# Shaping a minibinder for a YdhG-like domain

A tryptophan sits on a strand of this target, a YdhG-like domain-containing protein from Bacteroidota, offering its broad indole ring to a 64-residue, three-helix minibinder.

The target sequence: MIRIAEDFITNLPPGEKQLVEALRSIVLSCSPAFVEKLSYGVPYYFLHRRVCFIWPASAGAAGIDEGVLLGFCYGNLLSNEQGLLEIDGRKQVYMITIRELSDIKPELFCEIIHEAILVDEGFRKK

The starting binder: MSEREAVFAFMDRLEERSDEVDELLAAGDPEGLERAREILREIFAPVPGRSFEVVERELEEAAQ

Predicted structure:
């Protein structure tokens, strides 16, 4: 079992480290029930299912040369009222590309994450 | 499939198979772990990056 460890964050390029730390703080602030664990080498956040993830460019397979993705596993079920979720022809997983700290919109990101939590709540028993 | 198309589809394909991979890893038998490895290798093969090396390590640890 791999857990979120200082090694993951410590080994990131400096620009990614700052962004990942900021995003991680925002996600965890949205629910104390989130289970954080590494999946596929990057942090995923679980409730009933996978809710969201943080995927730095250095991990590869992200389609970006620099920065970090904040991804939503059921992005297609979110309203996207903020206009921030990038679809790029995907059917389900939508993302926000963060290249610098000013791209982080804590209040708006929390709105999206809270909506994703409500979507996940629908997976419980119904 | 072009590299761009593979990256577009990658996250959806990964999420599509993630429950199956999780169940195979949780079961922990050698056949299931090999199946999980093959699924992930197929998904990661068309995209660049080093994240599959970390996935290989996760699979090795799950086998213990």
């Amino acid at each position: 079992m791999i857990r979120i460890a200082e090694d993951f964050i410590t080994n990131l390029p400096p620009g990614e480290k700052q962004l990942v730390e900021a995003l991680r703080s925002i996600v965890l602030s949205c629910s104390p029930a989130f289970v954080e664990k590494l999946s596929y080498g990057v942090p995923y956040y679980f409730l009933h299912r996978r809710v969201c993830f943080i995927w730095p460019a250095s991990a590869g397979a992200a389609g970006i040369d620099e920065g970090v993705l904040l991804g939503f596993c059921y992005g297609n079920l979110l309203s996207n009222e903020q206009g921030l979720l990038e679809i790029d022809g995907r059917k389900q997983v939508y993302m926000i590309t963060i290249r610098e700290l000013s791209d982080i919109k804590p209040e708006l990101f929390c709105e999206i994450i809270h909506e994703a939590i409500l979507v996940d709540e629908g997976f419980r028993k119904k | 499939m072009s590299e761009r198309e593979a990256v577009f589809a990658f996250m959806d394909r990964l999420e599509e198979r993630s429950d199956e991979v999780d169940e195979l890893l949780a079961a922990g038998d050698p056949e299931g772990l090999e199946r999980a490895r093959e699924i992930l290798r197929e998904i990661f093969a068309p995209v660049p990056g080093r994240s599959f090396e970390v996935v290989e390590r996760e699979l090795e640890e799950a086998a213990q």

Every structure and outcome here comes from computer prediction, with nothing measured at the bench. Each step makes substitutions in the binder and compares the result with the current lead, the best design so far.

## Around the target's Trp55

Problem: What does p.Val54Ala, in helix 3, do to the starting design?

Solution: The prediction is essentially unchanged, and the starting design stays. Valine rests against target Gly41, while alanine makes no steady contact, so that touch appears dispensable.

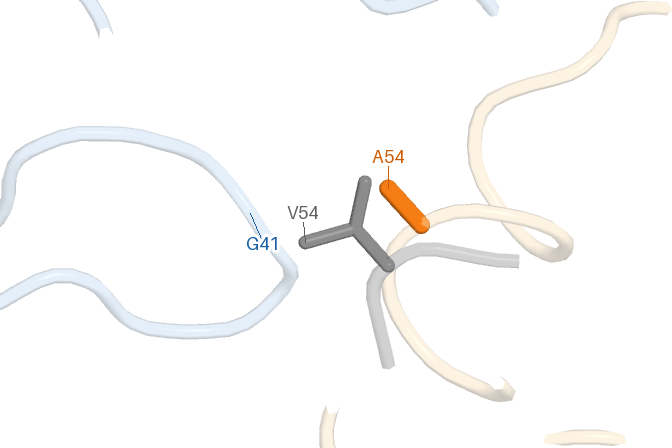
p.Val54Ala near target Gly41, with the old side chain gray, the new one orange and target residues blue. These views use one predicted model apiece and draw its polar contacts as dashes; a bond that most other predictions lack is treated as absent in the text.

Problem: How does p.Met11Phe fare in helix 1?

Solution: It brings a predicted gain and becomes the current lead. Methionine packs against target Phe53, Trp55, Val93 and Met95. Phenylalanine keeps all four and adds Ala62 and Leu69, probably filling this hydrophobic pocket more completely.

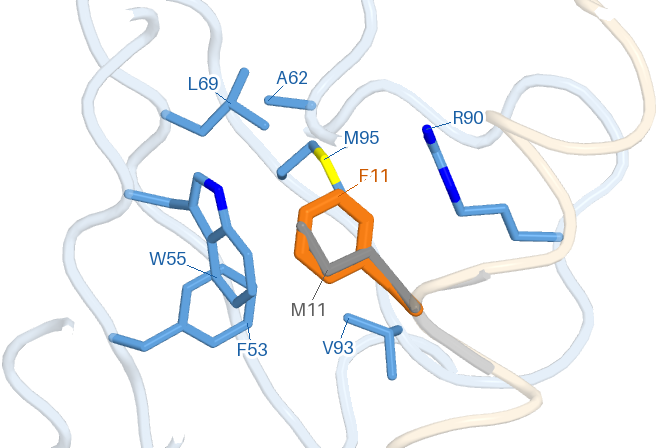
p.Met11Phe among target Phe53, Trp55, Ala62, Leu69, Val93 and Met95.

Problem: What about p.Phe11Trp at the same position?

Solution: This is a predicted loss, so Phe11 stays. Tryptophan keeps the pocket contacts and reaches target Arg90, but hydrogen bonds from binder Phe8 to target Arg90 and binder Ser18 to target Arg50 disappear. The larger ring may unsettle the helix.

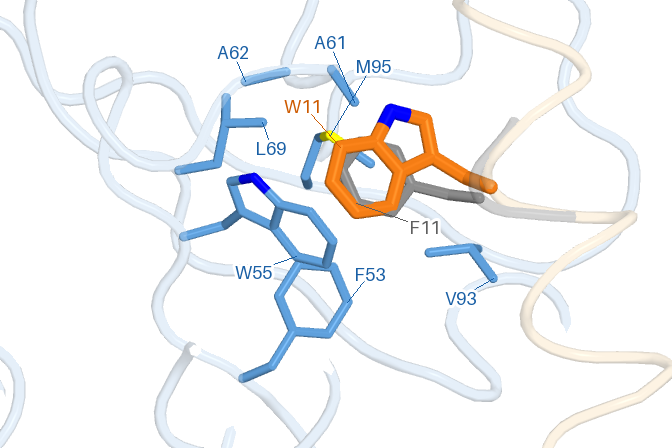
p.Phe11Trp among target Phe53, Trp55, Leu69 and Met95.

Problem: What follows from p.Phe44Tyr in helix 2?

Solution: A predicted gain makes this the current lead. Phenylalanine only grazes target Tyr40, whereas tyrosine lies against target Ala61. Binder Ser51 also trades hydrogen bonds to target Ala59 for packing on Gly60, so the benefit may involve a resettled binder loop.

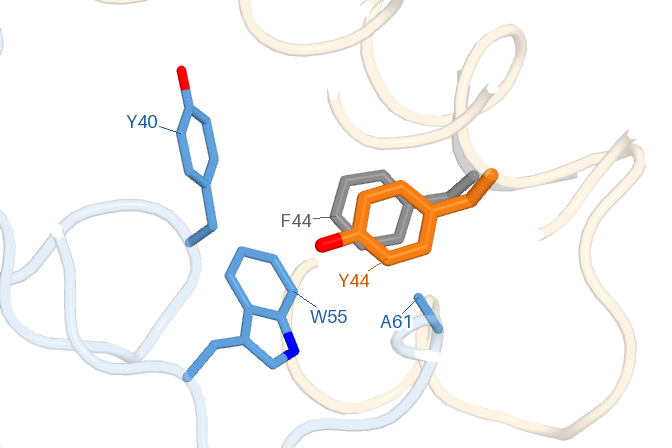
p.Phe44Tyr with target Tyr40, Trp55 and Ala61.

Problem: Does p.Arg50Ala, in that binder loop, matter?

Solution: The prediction holds level, and the substitution is left behind. The arginine has no steady partner, and alanine's new contact with target Ala61 brings no evident benefit.

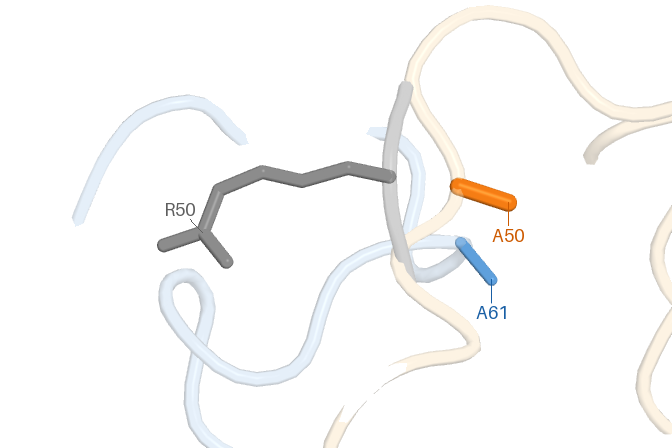
p.Arg50Ala near target Ala61, with the old binder laid onto the new pose.

## Helix 1 and the rim of the site

Problem: How do p.Phe8Trp, p.Glu15Leu and p.Ser18Ala work together in helix 1?

Solution: They yield a predicted gain, and all carry forward. Trp8 spreads across target Asp88, Gly89 and Arg90. Leu15 gives up glutamate's salt bridge to target Arg50 but adds Gln92 to its packing on Cys73 and Val93. Ala18 still touches that arginine, now hydrogen bonding through the backbone. Broader packing may explain the result, though no substitution can be credited alone.

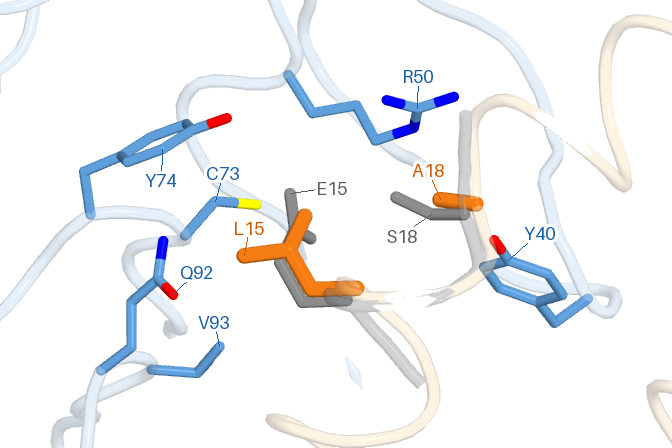
p.Glu15Leu and p.Ser18Ala with target Arg50, Cys73, Gln92 and Val93.

Problem: What happens with p.Ala26Glu, p.Glu42Ala and p.Arg50Ala?

Solution: The trio becomes the current lead with a predicted gain. Binder positions 26 and 42 have no steady target contact before or after. Ala50 again meets target Ala61, which made no difference on its own earlier. The contacts leave this result unexplained.

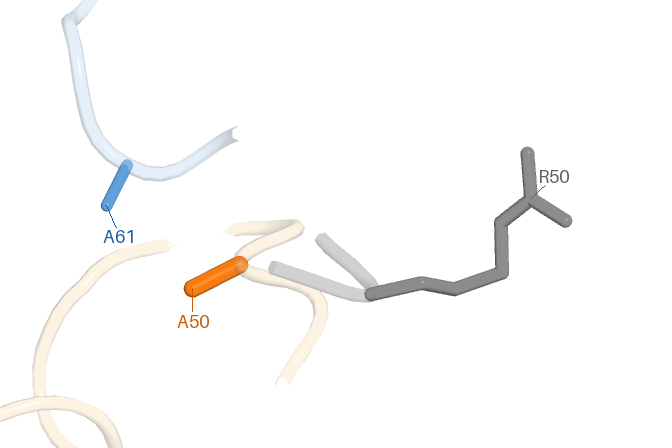
p.Arg50Ala beside target Ala61, the old binder overlaid on the new pose.

Problem: Where do p.Ala6Arg, p.Ala18Ser, p.Pro46Gln and p.Val54Glu take the design?

Solution: The outcome is a predicted gain, and all four are kept. Glu54 retains valine's contact with target Gly41 and adds a salt bridge to target Arg3, a plausible contributor. Ser18 packs on target Arg50 without the backbone hydrogen bond, while positions 6 and 46 stay off the interface. Binder Val7 gains target Ala62 and binder Leu15 gains Tyr74, although binder Asp19 loses a salt bridge to target Arg50.

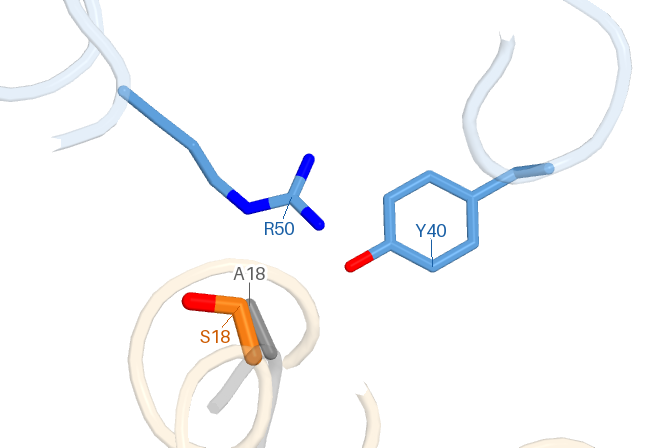
p.Ala18Ser near target Tyr40 and Arg50.

Problem: What comes of p.Val7Glu, p.Leu15Phe and p.Arg57Ala?

Solution: A large predicted loss rules the set out. Phe15 keeps leucine's partners, and Ala57 removes a positive charge near target Arg3, which ought to be favorable. Glu7 loses target Ala62 and puts a charge beside Gly63, making it one suspect, though crowding by Phe15 is also possible.

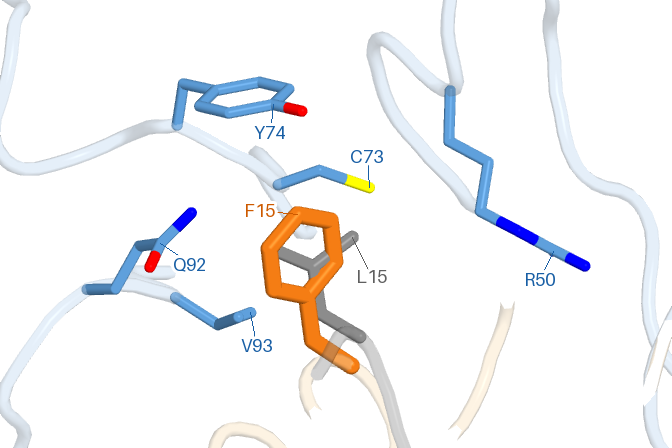
p.Leu15Phe among target Cys73, Tyr74, Gln92 and Val93.

Problem: And p.Val7Glu combined with p.Ser18Ile and p.Glu61Trp?

Solution: The predicted loss is large, and the current lead stands. Beforehand, these positions touch target Ala62 and Gly63, Arg50, and Arg3, respectively. The variant cannot be placed reliably, so its contacts are unknown. Glu7 features in both of these losses but is never tested alone.

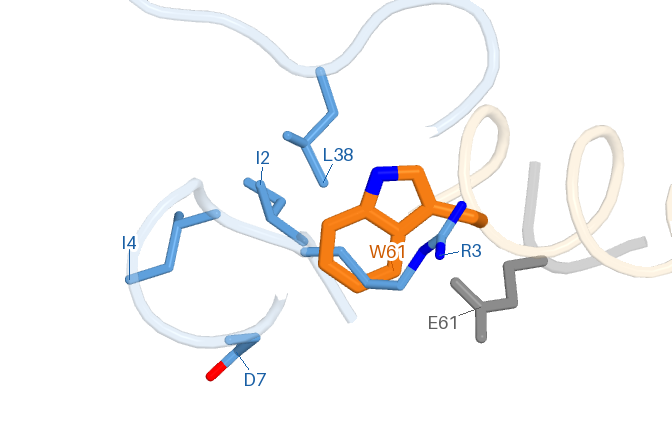
p.Glu61Trp near target Ile2, Arg3 and Ile4, with the variant laid onto the earlier pose.

Problem: How does p.Leu25Ile, late in helix 1, compare?

Solution: No real change is predicted, and Leu25 remains. Neither isomer makes steady contact with the target.

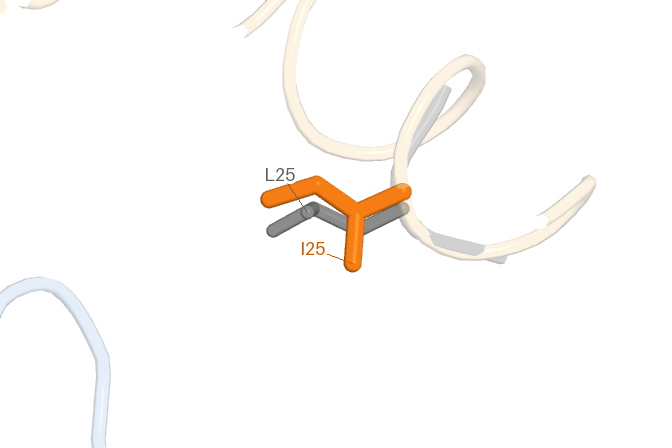
p.Leu25Ile, with no target residue close enough to draw.

Problem: What if p.Leu25Ile comes with p.Asp19Pro and p.Glu53Ala?

Solution: The set is dropped after a large predicted loss. None of these positions steadily touches the target, yet binder Phe11 loses target Ala62 and binder Glu58 loses its hydrogen bond to target Tyr40. Proline lacks the amide hydrogen a helix relies on, so Pro19 may distort helix 1.

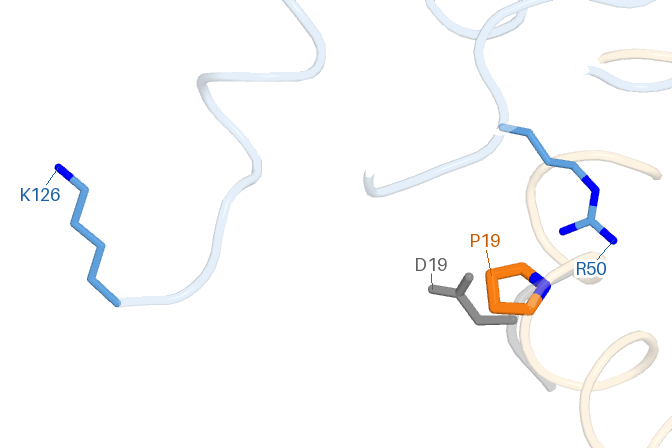
p.Asp19Pro with target Arg50 and Lys126.

## The target's Asp88–Val93 loop and its surroundings

Problem: What is the effect of p.Arg4Met, p.Asp12Asn and p.Glu61Asp?

Solution: They cause a large predicted loss and are discarded. Met4 forfeits the salt bridge to target Asp88. Asp12 hydrogen bonds to the target backbone at Lys91, Gln92 and Val93, and Asn12 loses the Lys91 bond, perhaps because a carboxylate better suits a row of backbone amides. Asp61 shifts from target Arg3 to Met1, and binder Trp8 slips off target Gly89 and Arg90.

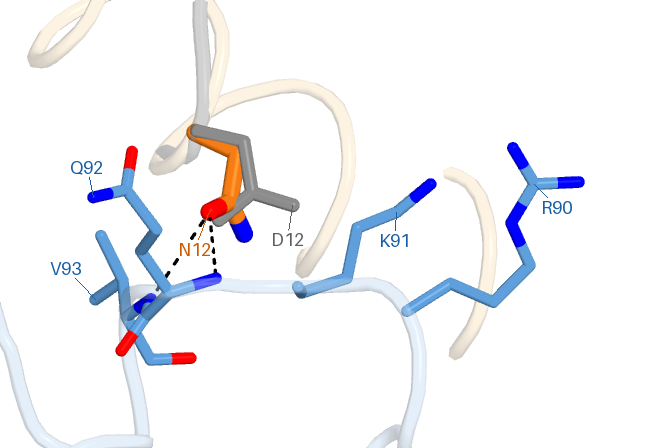
p.Asp12Asn beside target Arg90, Lys91, Gln92 and Val93.

Problem: How do p.Trp8Phe, p.Leu15Gln, p.Gln46Pro and p.Glu54Val perform?

Solution: Together they give a large predicted loss, leaving the current lead in place. Phe8 no longer covers target Gly89, Gln15 loses target Tyr74 and Gln92, and Val54 cannot form the salt bridge to target Arg3. Position 46 remains out of contact. The cost may be spread over several sites.

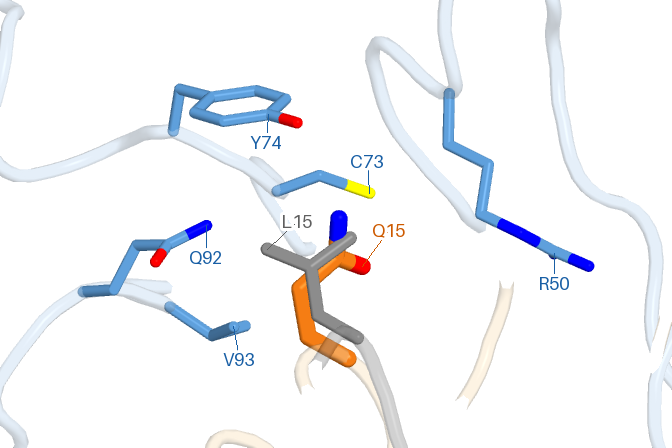
p.Leu15Gln with target Cys73, Tyr74, Gln92 and Val93.

Problem: What results from p.Phe10His, p.Leu15Glu and p.Tyr44Trp?

Solution: This variant is set aside with a large predicted loss. His10 keeps target Ala61 but loses Trp55, and Glu15 loses target Tyr74 and Gln92. Trp44 packs against target Tyr40 and Trp55, which tyrosine only brushes in the current lead. That apparently cannot offset two polar replacements in hydrophobic positions.

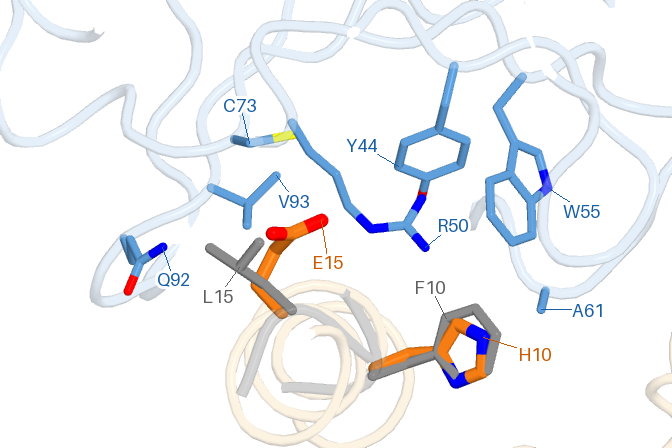
p.Leu15Glu and p.Phe10His with target Trp55, Ala61, Cys73 and Val93.

Problem: What does the model make of p.Ser18Glu, p.Asp19Asn and p.Glu61Ser?

Solution: It predicts a large loss, and none is kept. Glu18 adds a salt bridge to target Arg50 and a hydrogen bond to Tyr40, Asn19 bonds to target Tyr74, and Ser61 lets go of target Arg3. The pose shifts, and binder Leu15, Leu40 and Val47 lose target Tyr74, Tyr40 and Ala61, respectively. The new polar bonds seem to come at the expense of packing.

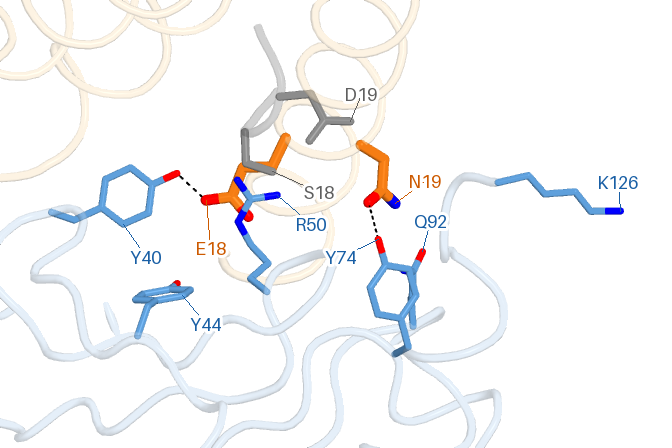
p.Ser18Glu and p.Asp19Asn with target Tyr40, Arg50 and Tyr74.

Problem: What does p.Asp19Pro do alone?

Solution: By itself it produces a large predicted loss, so Asp19 stays. The aspartate has no steady target contact, yet the variant has no dependable pose. This supports the inference that proline disrupts the helix carrying most of the interface.

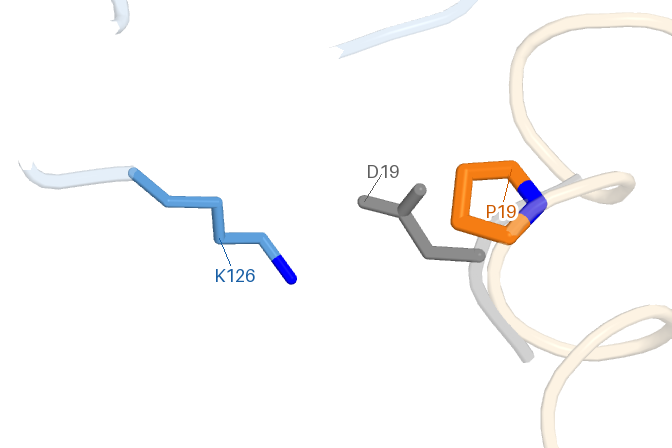
p.Asp19Pro near target Lys126, with the variant laid onto the earlier pose.

Problem: How do p.Phe11Tyr, p.Val47Phe and p.Ala50Pro turn out?

Solution: They are rejected on a large predicted loss, with the binder's placement uncertain. Tyr11 would push a hydroxyl into the hydrophobic pocket, while Phe47 and Pro50 would add bulk and stiffness to the loop beside target Ala61. Any of them could be responsible.

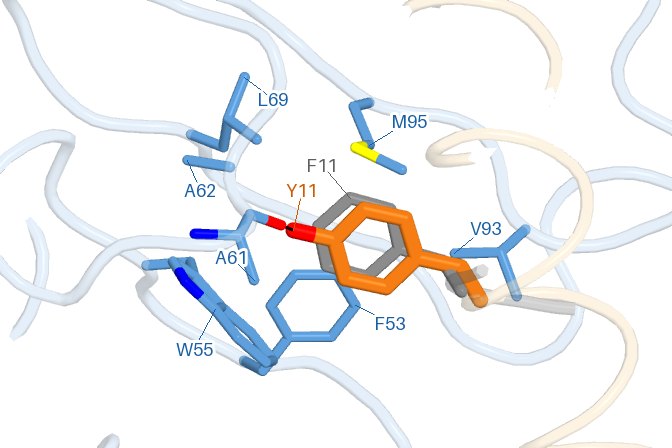
p.Phe11Tyr among target Phe53, Trp55, Leu69 and Met95.

Problem: What about p.Trp8Ser, p.Asp12Gln and p.Leu14Phe?

Solution: A large predicted loss keeps the current lead unchanged. No trustworthy pose emerges, so explanations are tentative. Ser8 removes the ring covering the target loop, Gln12 replaces the carboxylate that binds its backbone, and Phe14 may crowd target Tyr40 and Trp55, where leucine packs.

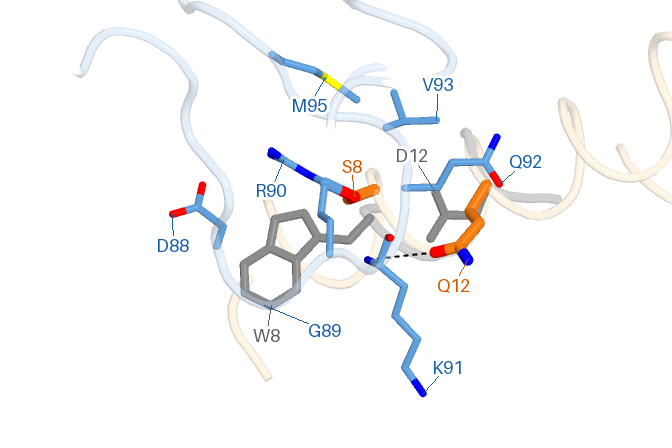
p.Trp8Ser and p.Asp12Gln along the target loop from Asp88 to Val93.

## The whole interface

The best design comes from the step combining p.Ala6Arg, p.Ala18Ser, p.Pro46Gln and p.Val54Glu. It shows a large predicted gain over the start and has a confidently modelled interface.

Its sequence: MSERERVWAFFDRLLERSDEVDELLEAGDPEGLERAREILRAIYAQVPGASFEEVERELEEAAQ

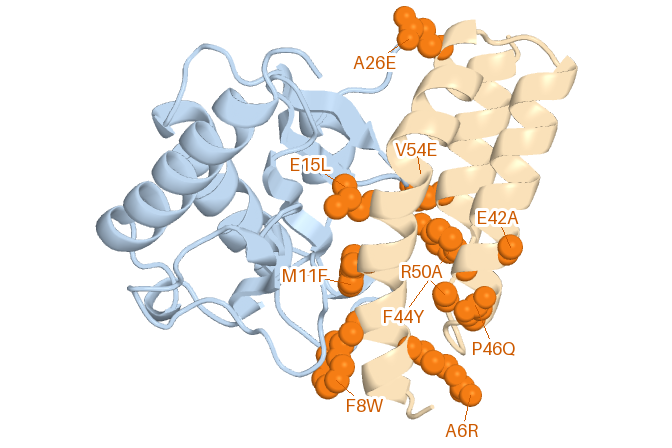
The final complex, target pale blue and binder pale orange, with side chains that differ from the start as orange spheres.

The predictions favor an unbroken helix 1 with phenylalanine at position 11, ahead of methionine or tryptophan, in the pocket lined by target Phe53, Trp55, Leu69 and Met95. They also prefer tyrosine to phenylalanine at binder position 44.

The remaining preferences rest on combined substitutions and are less certain. Hydrophobic binder residues Val7, Phe10, Leu14 and Leu15 surround the pocket, while Trp8 covers the target's Asp88–Arg90 stretch and Asp12 hydrogen bonds to the backbone just beyond it. At the edges, binder Arg4 pairs with target Asp88, and binder Glu54 with target Arg3.

The predictions disfavor proline at binder position 19 and, more tentatively, polar residues at 7, 10 and 15, a smaller side chain at 8, a neutral one at 12, and extra polar bonds that displace the packing.